The starting design is a 120-residue nanobody (VHH) modelled against the transcriptional regulator WhiB from Pseudonocardiaceae. Every structure here is a prediction, and the binding outcomes rest on those computed interfaces rather than on measurement.

Target sequence: MPAPESLHYGRLDAAGRFAEADPHQLHRQVESTVERGCRDAAPEEFFPADGTRFSREALLEERDRIDTLCRSCPVREECLAAALLRGEIYGGWGGLTQPDYQVVQRLWRQRKSDRAA

Starting binder sequence: QVQLQESGGGLVQAGGSLRLSCAASGSTSGIFMMGWYRQAPGKEREQVAGILKNGKTIYADSVKGRFTISRDNDTVYLQMNSLKPEDTAVYYCAAHDGGGGFGGYGPEYWGQGTQVTVSS

This is the structural model for those sequences.
């Protein structure tokens, strides 16, 4: 799992605004948004093939590909937050590649554990 | 429309095994992943395991080596071995449908849940 970068902390912070949100409501917001670049994308665009390895170069290429689909999405933060609230452990969500999502997911769980009381 | 029906939950002693089944029916051709989530009282729901249409499997770190997901057509199984009290939860079958675009639709379909209780 790659080391966290400023990208991951920025996305984690943005998703944190939704930490107490209803995941069903977030899901409905995302679902009803027609301006999503992923609407006609095949599921494998966000679920890498088994055994996929992300060298640094491959990761940068994958980030660019995902950014083409997601950078202008008006519900990008909601998509990420909904995935985190559902406990998704695989796939690309909210403008993150699959490996970047896994870094953010780990940080999200750690913050929730640190605040549990 | 897709309907999911779980079975196989129950009470078991620590170290024991259970096998969950989830049968999908209806318009299932659009499903690209099926799997299980679980939620214990006072905890957030978490994905436990998933299996993609192409056969790829995924597991939460907490269950790797103990749980095995498999698929036979539209029925998905979760073999749970070496069960621990912390595995106690309601287990939900869920299916991801790619028909409305990915990224926003998380699991579209959920089962009613089946209780798994692991006693010490």
């Amino acid at each position: 799992m790659p080391a966290p970068e400023s990208l991951h902390y920025g996305r984690l912070d943005a998703a944190g605004r939704f930490a107490e949100a209803d995941p069903h409501q977030l899901h409905r917001q995302v679902e009803s948004t027609v301006e999503r670049g992923c609407r006609d994308a095949a599921p494998e665009e966000f679920f890498p093939a088994d055994g996929t390895r992300f060298s640094r170069e491959a990761l940068l290429e994958e980030r660019d590909r995902i950014d083409t689909l997601c950078r202008s999405c008006p519900v990008r933060e909601e998509c990420l937050a909904a995935a985190l609230l559902r406990g998704e452990i695989y796939g690309g969500w909210g403008g993150l590649t699959q490996p970047d999502y896994q870094v953010v997911q780990r940080l999200w769980r750690q913050r929730k554990s640190d605040r549990a009381a | 429309q897709v309907q999911l029906q779980e079975s196989g939950g129950g009470l078991v002693q620590a170290g024991g095994s259970l096998r969950l089944s989830c049968a999908a029916s209806g318009s299932t051709s659009g499903i690209f992943m099926m799997g299980w989530y679980r939620q214990a009282p006072g905890k957030e729901r978490e994905q436990v395991a998933g299996i993609l249409k192409n056969g790829k499997t995924i597991y939460a770190d907490s269950v790797k080596g103990r749980f095995t997901i498999s698929r036979d057509n539209d029925t998905v199984y979760l073999q749970m071995n070496s069960l621990k009290p912390e595995d106690t939860a309601v287990y939900y079958c869920a299916a991801h449908d790619g028909g409305g675009g990915f990224g926003g639709y998380g699991p579209e379909y959920w089962g009613q849940g089946t209780q798994v209780t692991v006693s010490s």

Residues are numbered sequentially along each chain, not by an antibody scheme. The binder uses both its framework and its loops. Framework Y37 hydrogen-bonds to target E88, binder Q47 to the backbone of target G87 and I89, and binder E44 and E46 form salt bridges with target K112 and R109. In CDR1, F32 rests on target P43 and F47. In CDR2, K56 pairs with target D50, and both K56 and I58 lie against target Y90.

In CDR3, G100 and G101 make backbone hydrogen bonds with target R36 and R39, F102 meets target F46 and W93, and P107 sits against target R86. Binder E108 lies near the similarly charged target E31. Each variant is made from, and compared with, the best design so far, called the template.

## Variant 1: positions 96 and 108

H to F at position 96 with E to P at position 108: a worse binder, by prediction. In the template, H96 only grazes target E88, and E108 sits near target E31. The variant cannot be placed reliably, so its contacts are unknown. Proline removes a like charge but also constrains the backbone, and either edit could be responsible. Neither is kept.

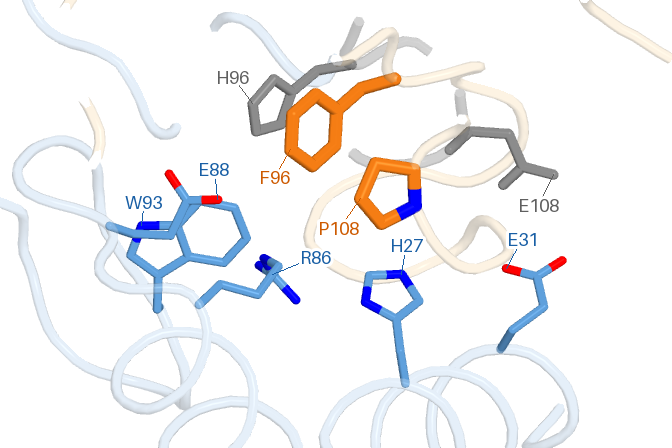
H to F at 96 and E to P at 108 near target H27, E31, R86, E88 and W93, with old side chains gray, new ones orange and target residues blue. Only one of the repeated predictions is pictured each time, with dashes for its possible hydrogen bonds; the description keeps to bonds found in a majority of the models.

## Variant 2: positions 32 and 58

Given F to Y at position 32 and I to Y at position 58, the model expects essentially unaltered binding. Y32 keeps target P43 but loses F47, which binder Y58 now reaches alongside target Y90. Binder A60 gains target I89, while the salt bridge to target R109 is lost and binder K56 fits less closely against D50. Gains and losses may cancel, and the template stays.

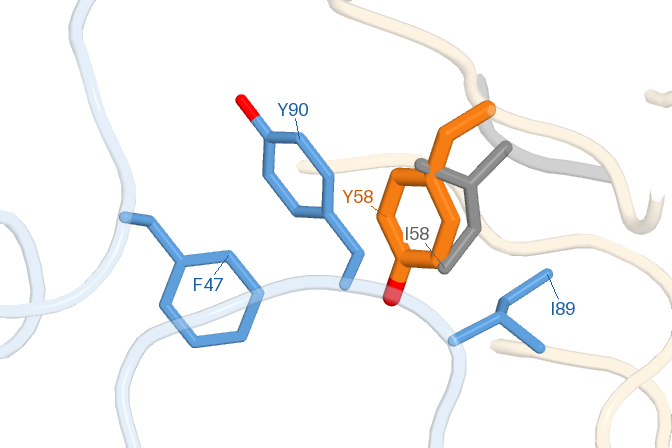
I to Y at 58, with target F47, I89 and Y90.

## Variant 3: position 103

G to D at position 103 renders the binder less sticky toward the target in the model. The glycine lightly brushes target C79, and the variant has no dependable placement. Aspartate adds charge and reduces the loop's freedom, but no contacts show whether either matters. The edit is dropped.

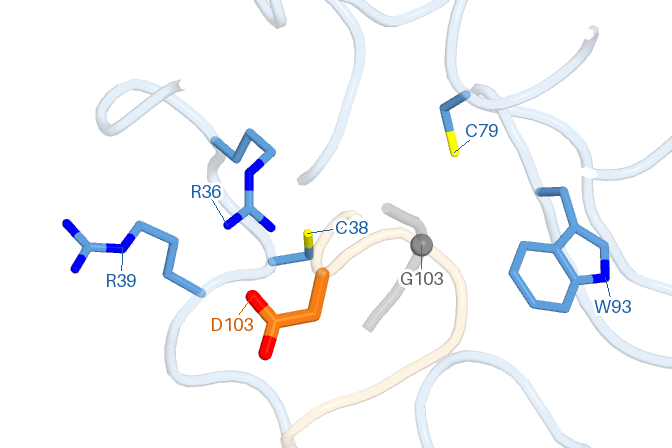
G to D at 103, with the variant laid onto the earlier design's pose near target R36, C38, R39, C79 and W93.

## Variant 4: position 103

Swapping G to R at position 103 is predicted to leave an about equally good binder. The arginine only skims target R36. Binder Y105 gains contact with target V30 and a backbone hydrogen bond to R86, while binder G100 loses its bond to R36 and F102 leaves target W93. The loop seems able to rearrange around a large residue, so size alone is unlikely to explain the aspartate result. The template is unchanged.

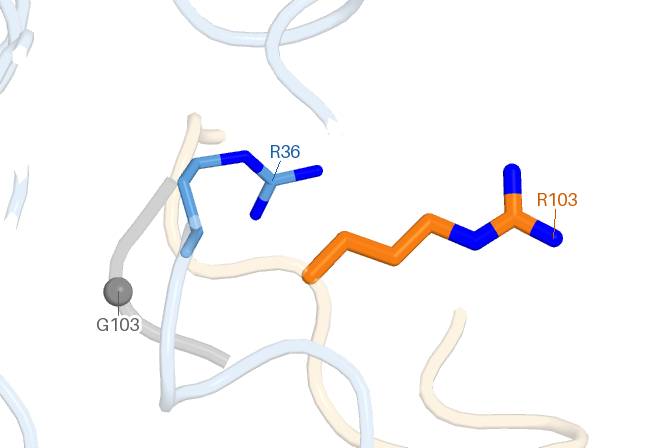
G to R at 103, with the old binder laid onto the new pose beside target R36.

## Variant 5: position 33

Should M to D at position 33 be adopted, the target is expected to be held far more weakly. The methionine lies at the edge of target F47, and the model finds no convincing pose for the variant. A short, charged side chain plausibly suits that ring poorly, and acidic target E88 may also repel it. The edit is not kept.

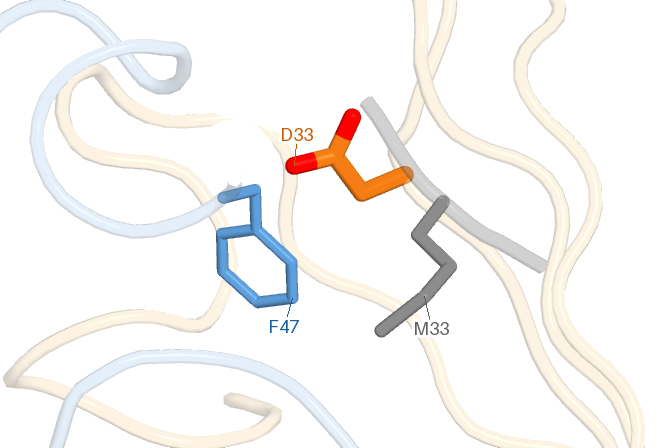
M to D at 33, beside target F47.

## Variant 6: position 102

The variant with F to N at position 102 probably binds better, according to the model. The phenylalanine lies against target F46 and W93, whereas the asparagine makes only glancing contact with target C38 and F46. These sparser contacts do not explain the gain, though a smaller, polar residue may let CDR3 settle more easily. This variant becomes the template.

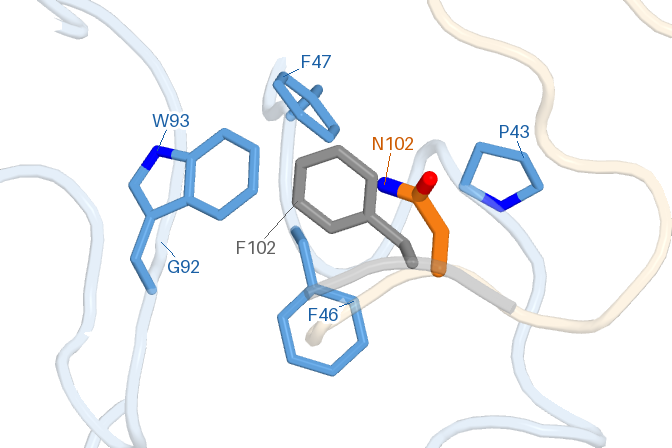
F to N at 102, with target P43, F46, F47, G92 and W93.

## Variant 7: position 32

F to W at position 32: no real change in predicted binding. Tryptophan covers target P43 and F47 as phenylalanine does, while binder M33 loses its contact with F47. The larger ring appears to fit without adding anything, and the template keeps F32.

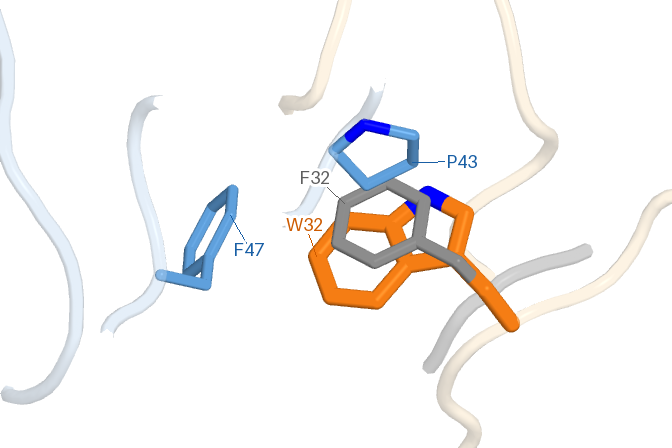
F to W at 32, against target P43 and F47.

## Variant 8: positions 32 and 105

Given F to S at position 32 and Y to W at position 105, the model expects diminished binding. Serine keeps target P43 but no longer reaches F47. W105 also settles against P43, whereas the tyrosine only brushes target E31 and W93. Losing the ring at 32 is a plausible cost, but the edits cannot be separated. Both are dropped.

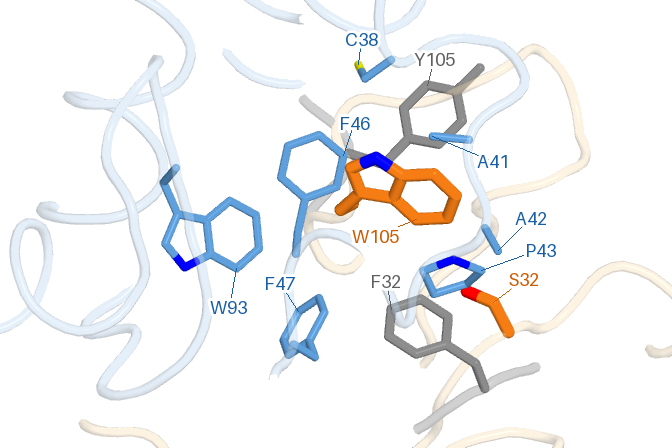
Y to W at 105 and F to S at 32, with target C38, P43, F46, F47 and W93 among the residues drawn.

## Variant 9: positions 32 and 59

F to R at position 32 with Y to F at position 59 renders the modelled binder much less sticky toward the target. No trustworthy pose emerges. One edit puts a flexible, charged side chain where a ring covers target P43 and F47, and the other removes a hydroxyl from a residue that hardly reaches target I89. The first seems the likelier cause, though it is not isolated. The template stays.

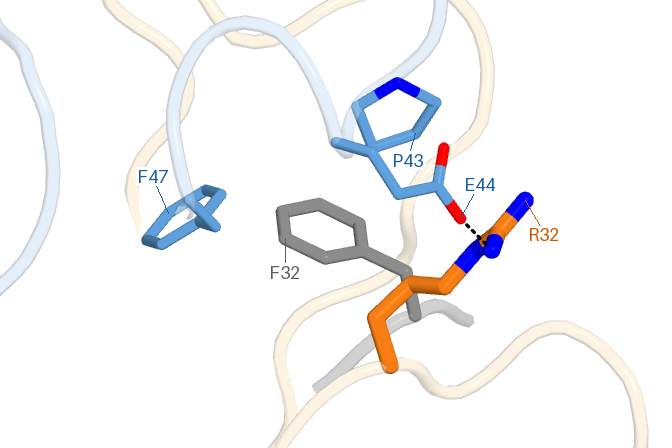
F to R at 32, with target P43, E44 and F47.

## Variant 10: positions 52 and 106

Swapping L to V at position 52 and G to S at position 106 leaves a weaker binder in the prediction. The leucine rests on target Y90, but the shorter valine has no consistent partner. G106 lightly touches target H27, R86 and W93, while serine sits against H27 and hydrogen-bonds to it. Binder N102 also bonds to the backbone of target G92. These polar gains may not repay the lost nonpolar contact, or the loop may need its glycine. Neither edit is kept.

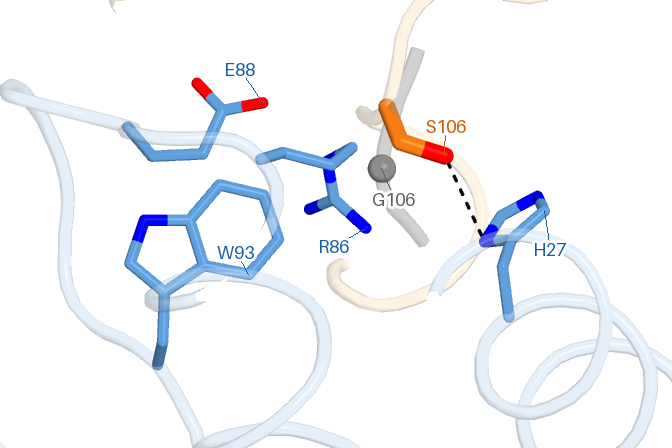
G to S at 106, with target H27, R86, E88 and W93.

## Variant 11: position 32

Should F to L at position 32 be adopted, the model has the target held more weakly. Leucine keeps target P43 but loses F47. Since tryptophan is tolerated here, this single edit suggests that the site favors a broad aromatic face over a merely hydrophobic side chain. F32 stays.

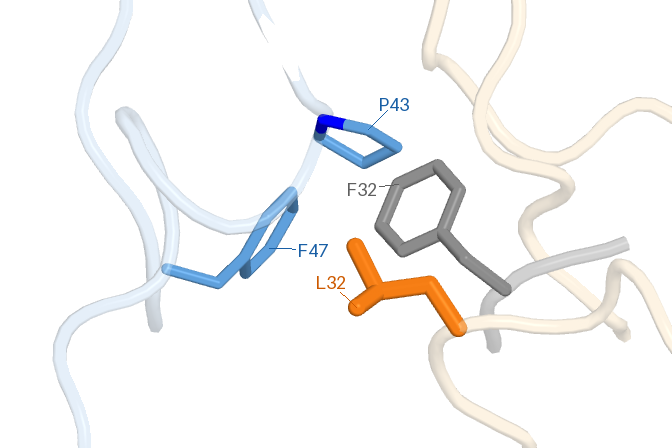
F to L at 32, beside target P43 and F47.

## Variant 12: positions 58 and 104

The variant with I to F at position 58 and G to D at position 104 is predicted to bind about equally well. F58 meets target I89 and Y90, just as isoleucine does. The glycine only skirts target H27, V30 and R36, whereas aspartate hydrogen-bonds to H27 but approaches acidic target E31, effects that may offset each other. Binder Q47 also gains contact with target E88. The template is unchanged.

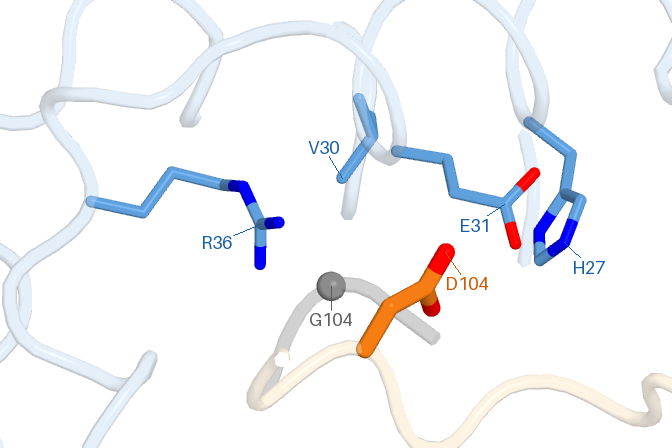
G to D at 104, with the old binder laid onto the new pose near target H27, V30, E31 and R36.

## Variant 13: positions 58 and 105

I to V at position 58 with Y to F at position 105: a better binder, as computed. Valine keeps target Y90 and gives up I89. Y105 is marginal to target E31 and W93, but F105 nestles among target C38, A42, P43, F46 and F47. Without its hydroxyl, the ring is presumably easier to bury in this nonpolar patch. Binder M33 also gains target Y90, and N102 makes a backbone hydrogen bond to target R36. Neither edit is tested alone, and both enter the template.

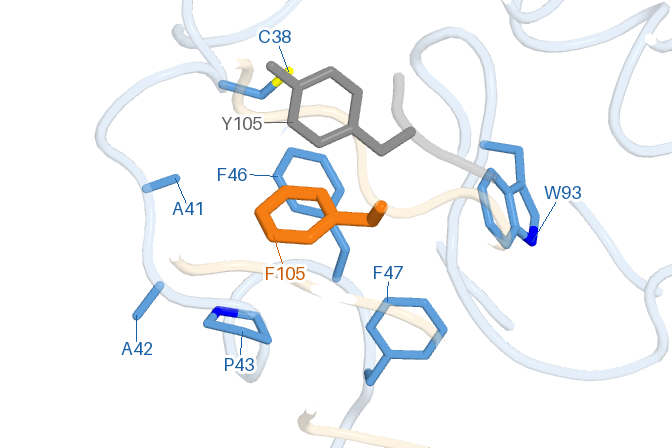
Y to F at 105, with target C38, A41, A42, P43, F46, F47 and W93.

## Variant 14: positions 32 and 108

Given F to Y at position 32 and E to A at position 108, the expected binding is diminished. Y32 keeps target P43 and F47. Alanine removes the like charge near target E31 but finds no lasting contact. Binder M33 and L52 both leave target Y90, the backbone bond to target R36 passes from N102 to G100, and N102 gains target F46. The looser hold on Y90 may matter, but cannot be assigned to either edit. Both are dropped.

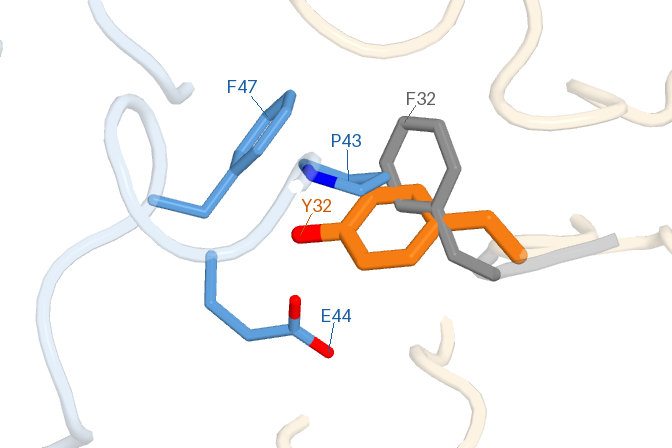
F to Y at 32, with target P43, E44 and F47.

## Variant 15: positions 33 and 104

M to R at position 33 with G to A at position 104 renders the binder far stickier toward the target in the prediction. M33 lies against target F47 and Y90. Arginine lies along target F47 and W93 and forms a salt bridge with E88, despite the like charge of target R86 nearby. Its long stem and positive tip seem to suit aromatic rings bordered by an acid, which also fits the aspartate result.

G104 only grazes target R36, whereas alanine tucks against target P43 and F46. Binder F105 moves from P43 and F47 to target C79 and W93, and binder L52 shifts from Y90 to F47. The edits share the credit, and both enter the template.

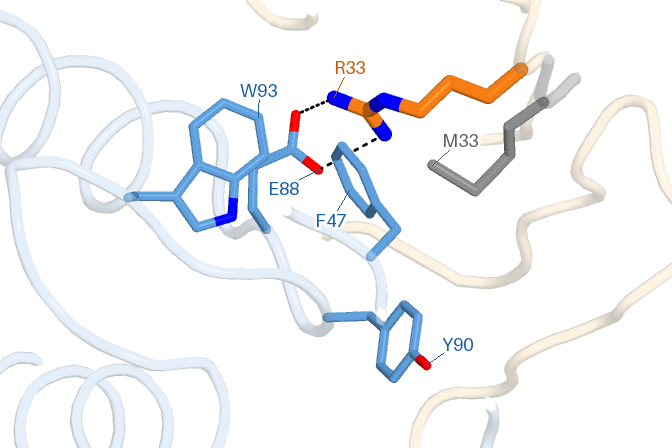
M to R at 33, with target F47, E88, Y90 and W93.

## Variant 16: positions 104 and 106

Swapping A to G at position 104 and G to N at position 106 is expected to leave a weaker binder. Glycine gives up target P43 and F46 and only brushes H27 and W93. N106 retains the glycine's backbone hydrogen bond to target H27. Binder K56 leaves target A49, and both binder W110 and the E108 salt bridge lose target R86. The result fits a useful methyl at 104, but the asparagine could also disturb the loop. The template stays.

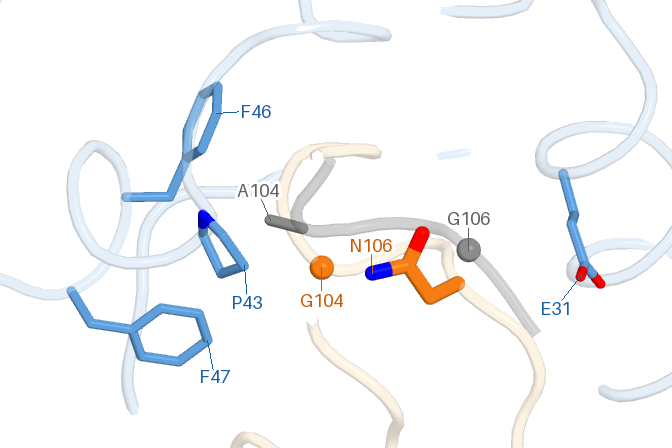
A to G at 104 and G to N at 106, with target E31, P43, F46 and F47.

## Variant 17: position 96

Should H to K at position 96 be adopted, the target is predicted to be held more weakly. Histidine is at the fringe of target E88, and lysine only skims target E31, forming no salt bridge. The pose shifts: binder V58 gains target I89 and F105 regains P43 and F47, while A104 loses P43, K56 loses A49 and R33 moves away from target R86. H96 may help support the binding geometry indirectly, and it is retained.

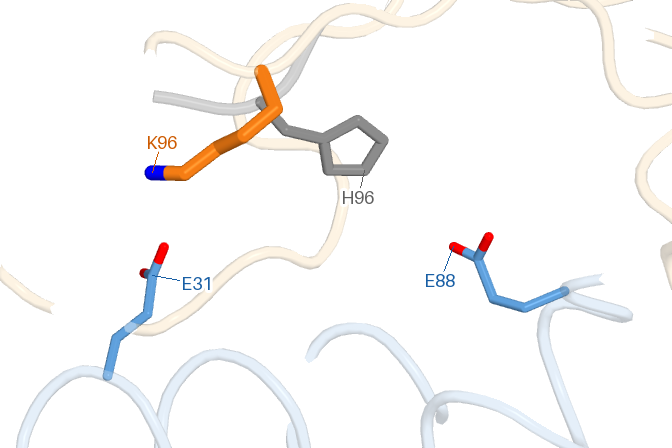
H to K at 96, with target E31 and E88.

## Variant 18: position 106

The variant with G to K at position 106 probably binds far worse, by the model's estimate. The backbone hydrogen bond to target H27 survives, but binder A104 loses target P43 and F46. The bond to target R36 passes from binder N102 to G100, and N102 moves against F46. A side chain at 106 may distort CDR3, consistent with the serine and asparagine variants. The edit is dropped.

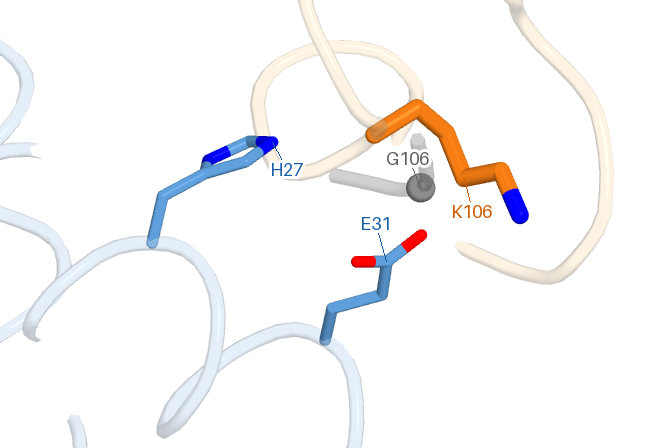
G to K at 106, with target H27 and E31.

## The resulting design

The best design is variant 15, which carries R33, V58, N102, A104 and F105. It has a confidently modelled interface and is predicted to bind far better than the start.

Final binder sequence: QVQLQESGGGLVQAGGSLRLSCAASGSTSGIFRMGWYRQAPGKEREQVAGILKNGKTVYADSVKGRFTISRDNDTVYLQMNSLKPEDTAVYYCAAHDGGGGNGAFGPEYWGQGTQVTVSS

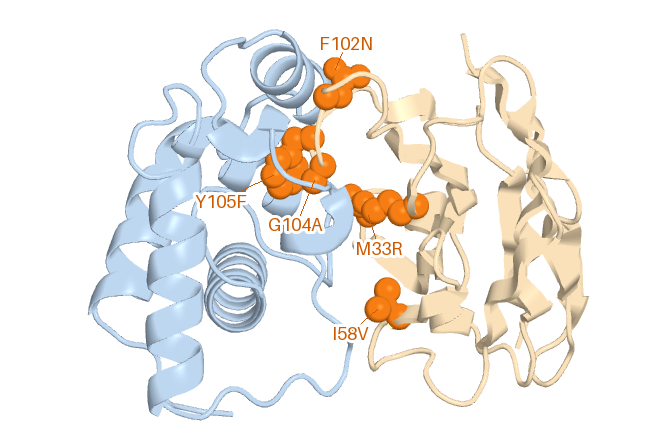
The whole final complex, with the target pale blue, the binder pale orange and the side chains that differ from the start as orange spheres.

## What this target favors

The predictions favor close cover of the target's nonpolar patch around P43, F46, F47 and W93. On the binder, that means an aromatic ring at 32, a small alanine at 104 and phenylalanine at 105, with arginine at 33 reaching across the rings to target E88. The last three enter through paired edits, so their individual shares are uncertain. Asparagine is favored over phenylalanine at 102. Leucine at 52 lies against target F47, while position 58 accepts several hydrophobic or aromatic residues beside target Y90.

Polar contacts surround this patch. Binder Y37, E44, E46, Q47 and K56 engage target E88, K112, R109, the G87 and I89 backbone, and D50, respectively, though none of these binder positions is varied. Binder E108 pairs with target R86 in the final model, and the CDR3 backbone bonds to target H27, R36 and R39.

The predictions favor keeping H96 and G106 and, less certainly, L52 and E108. They disfavor aspartate at 33 or 103, non-aromatic residues at 32, and edits that add a local contact while pulling CDR3 off the nonpolar patch.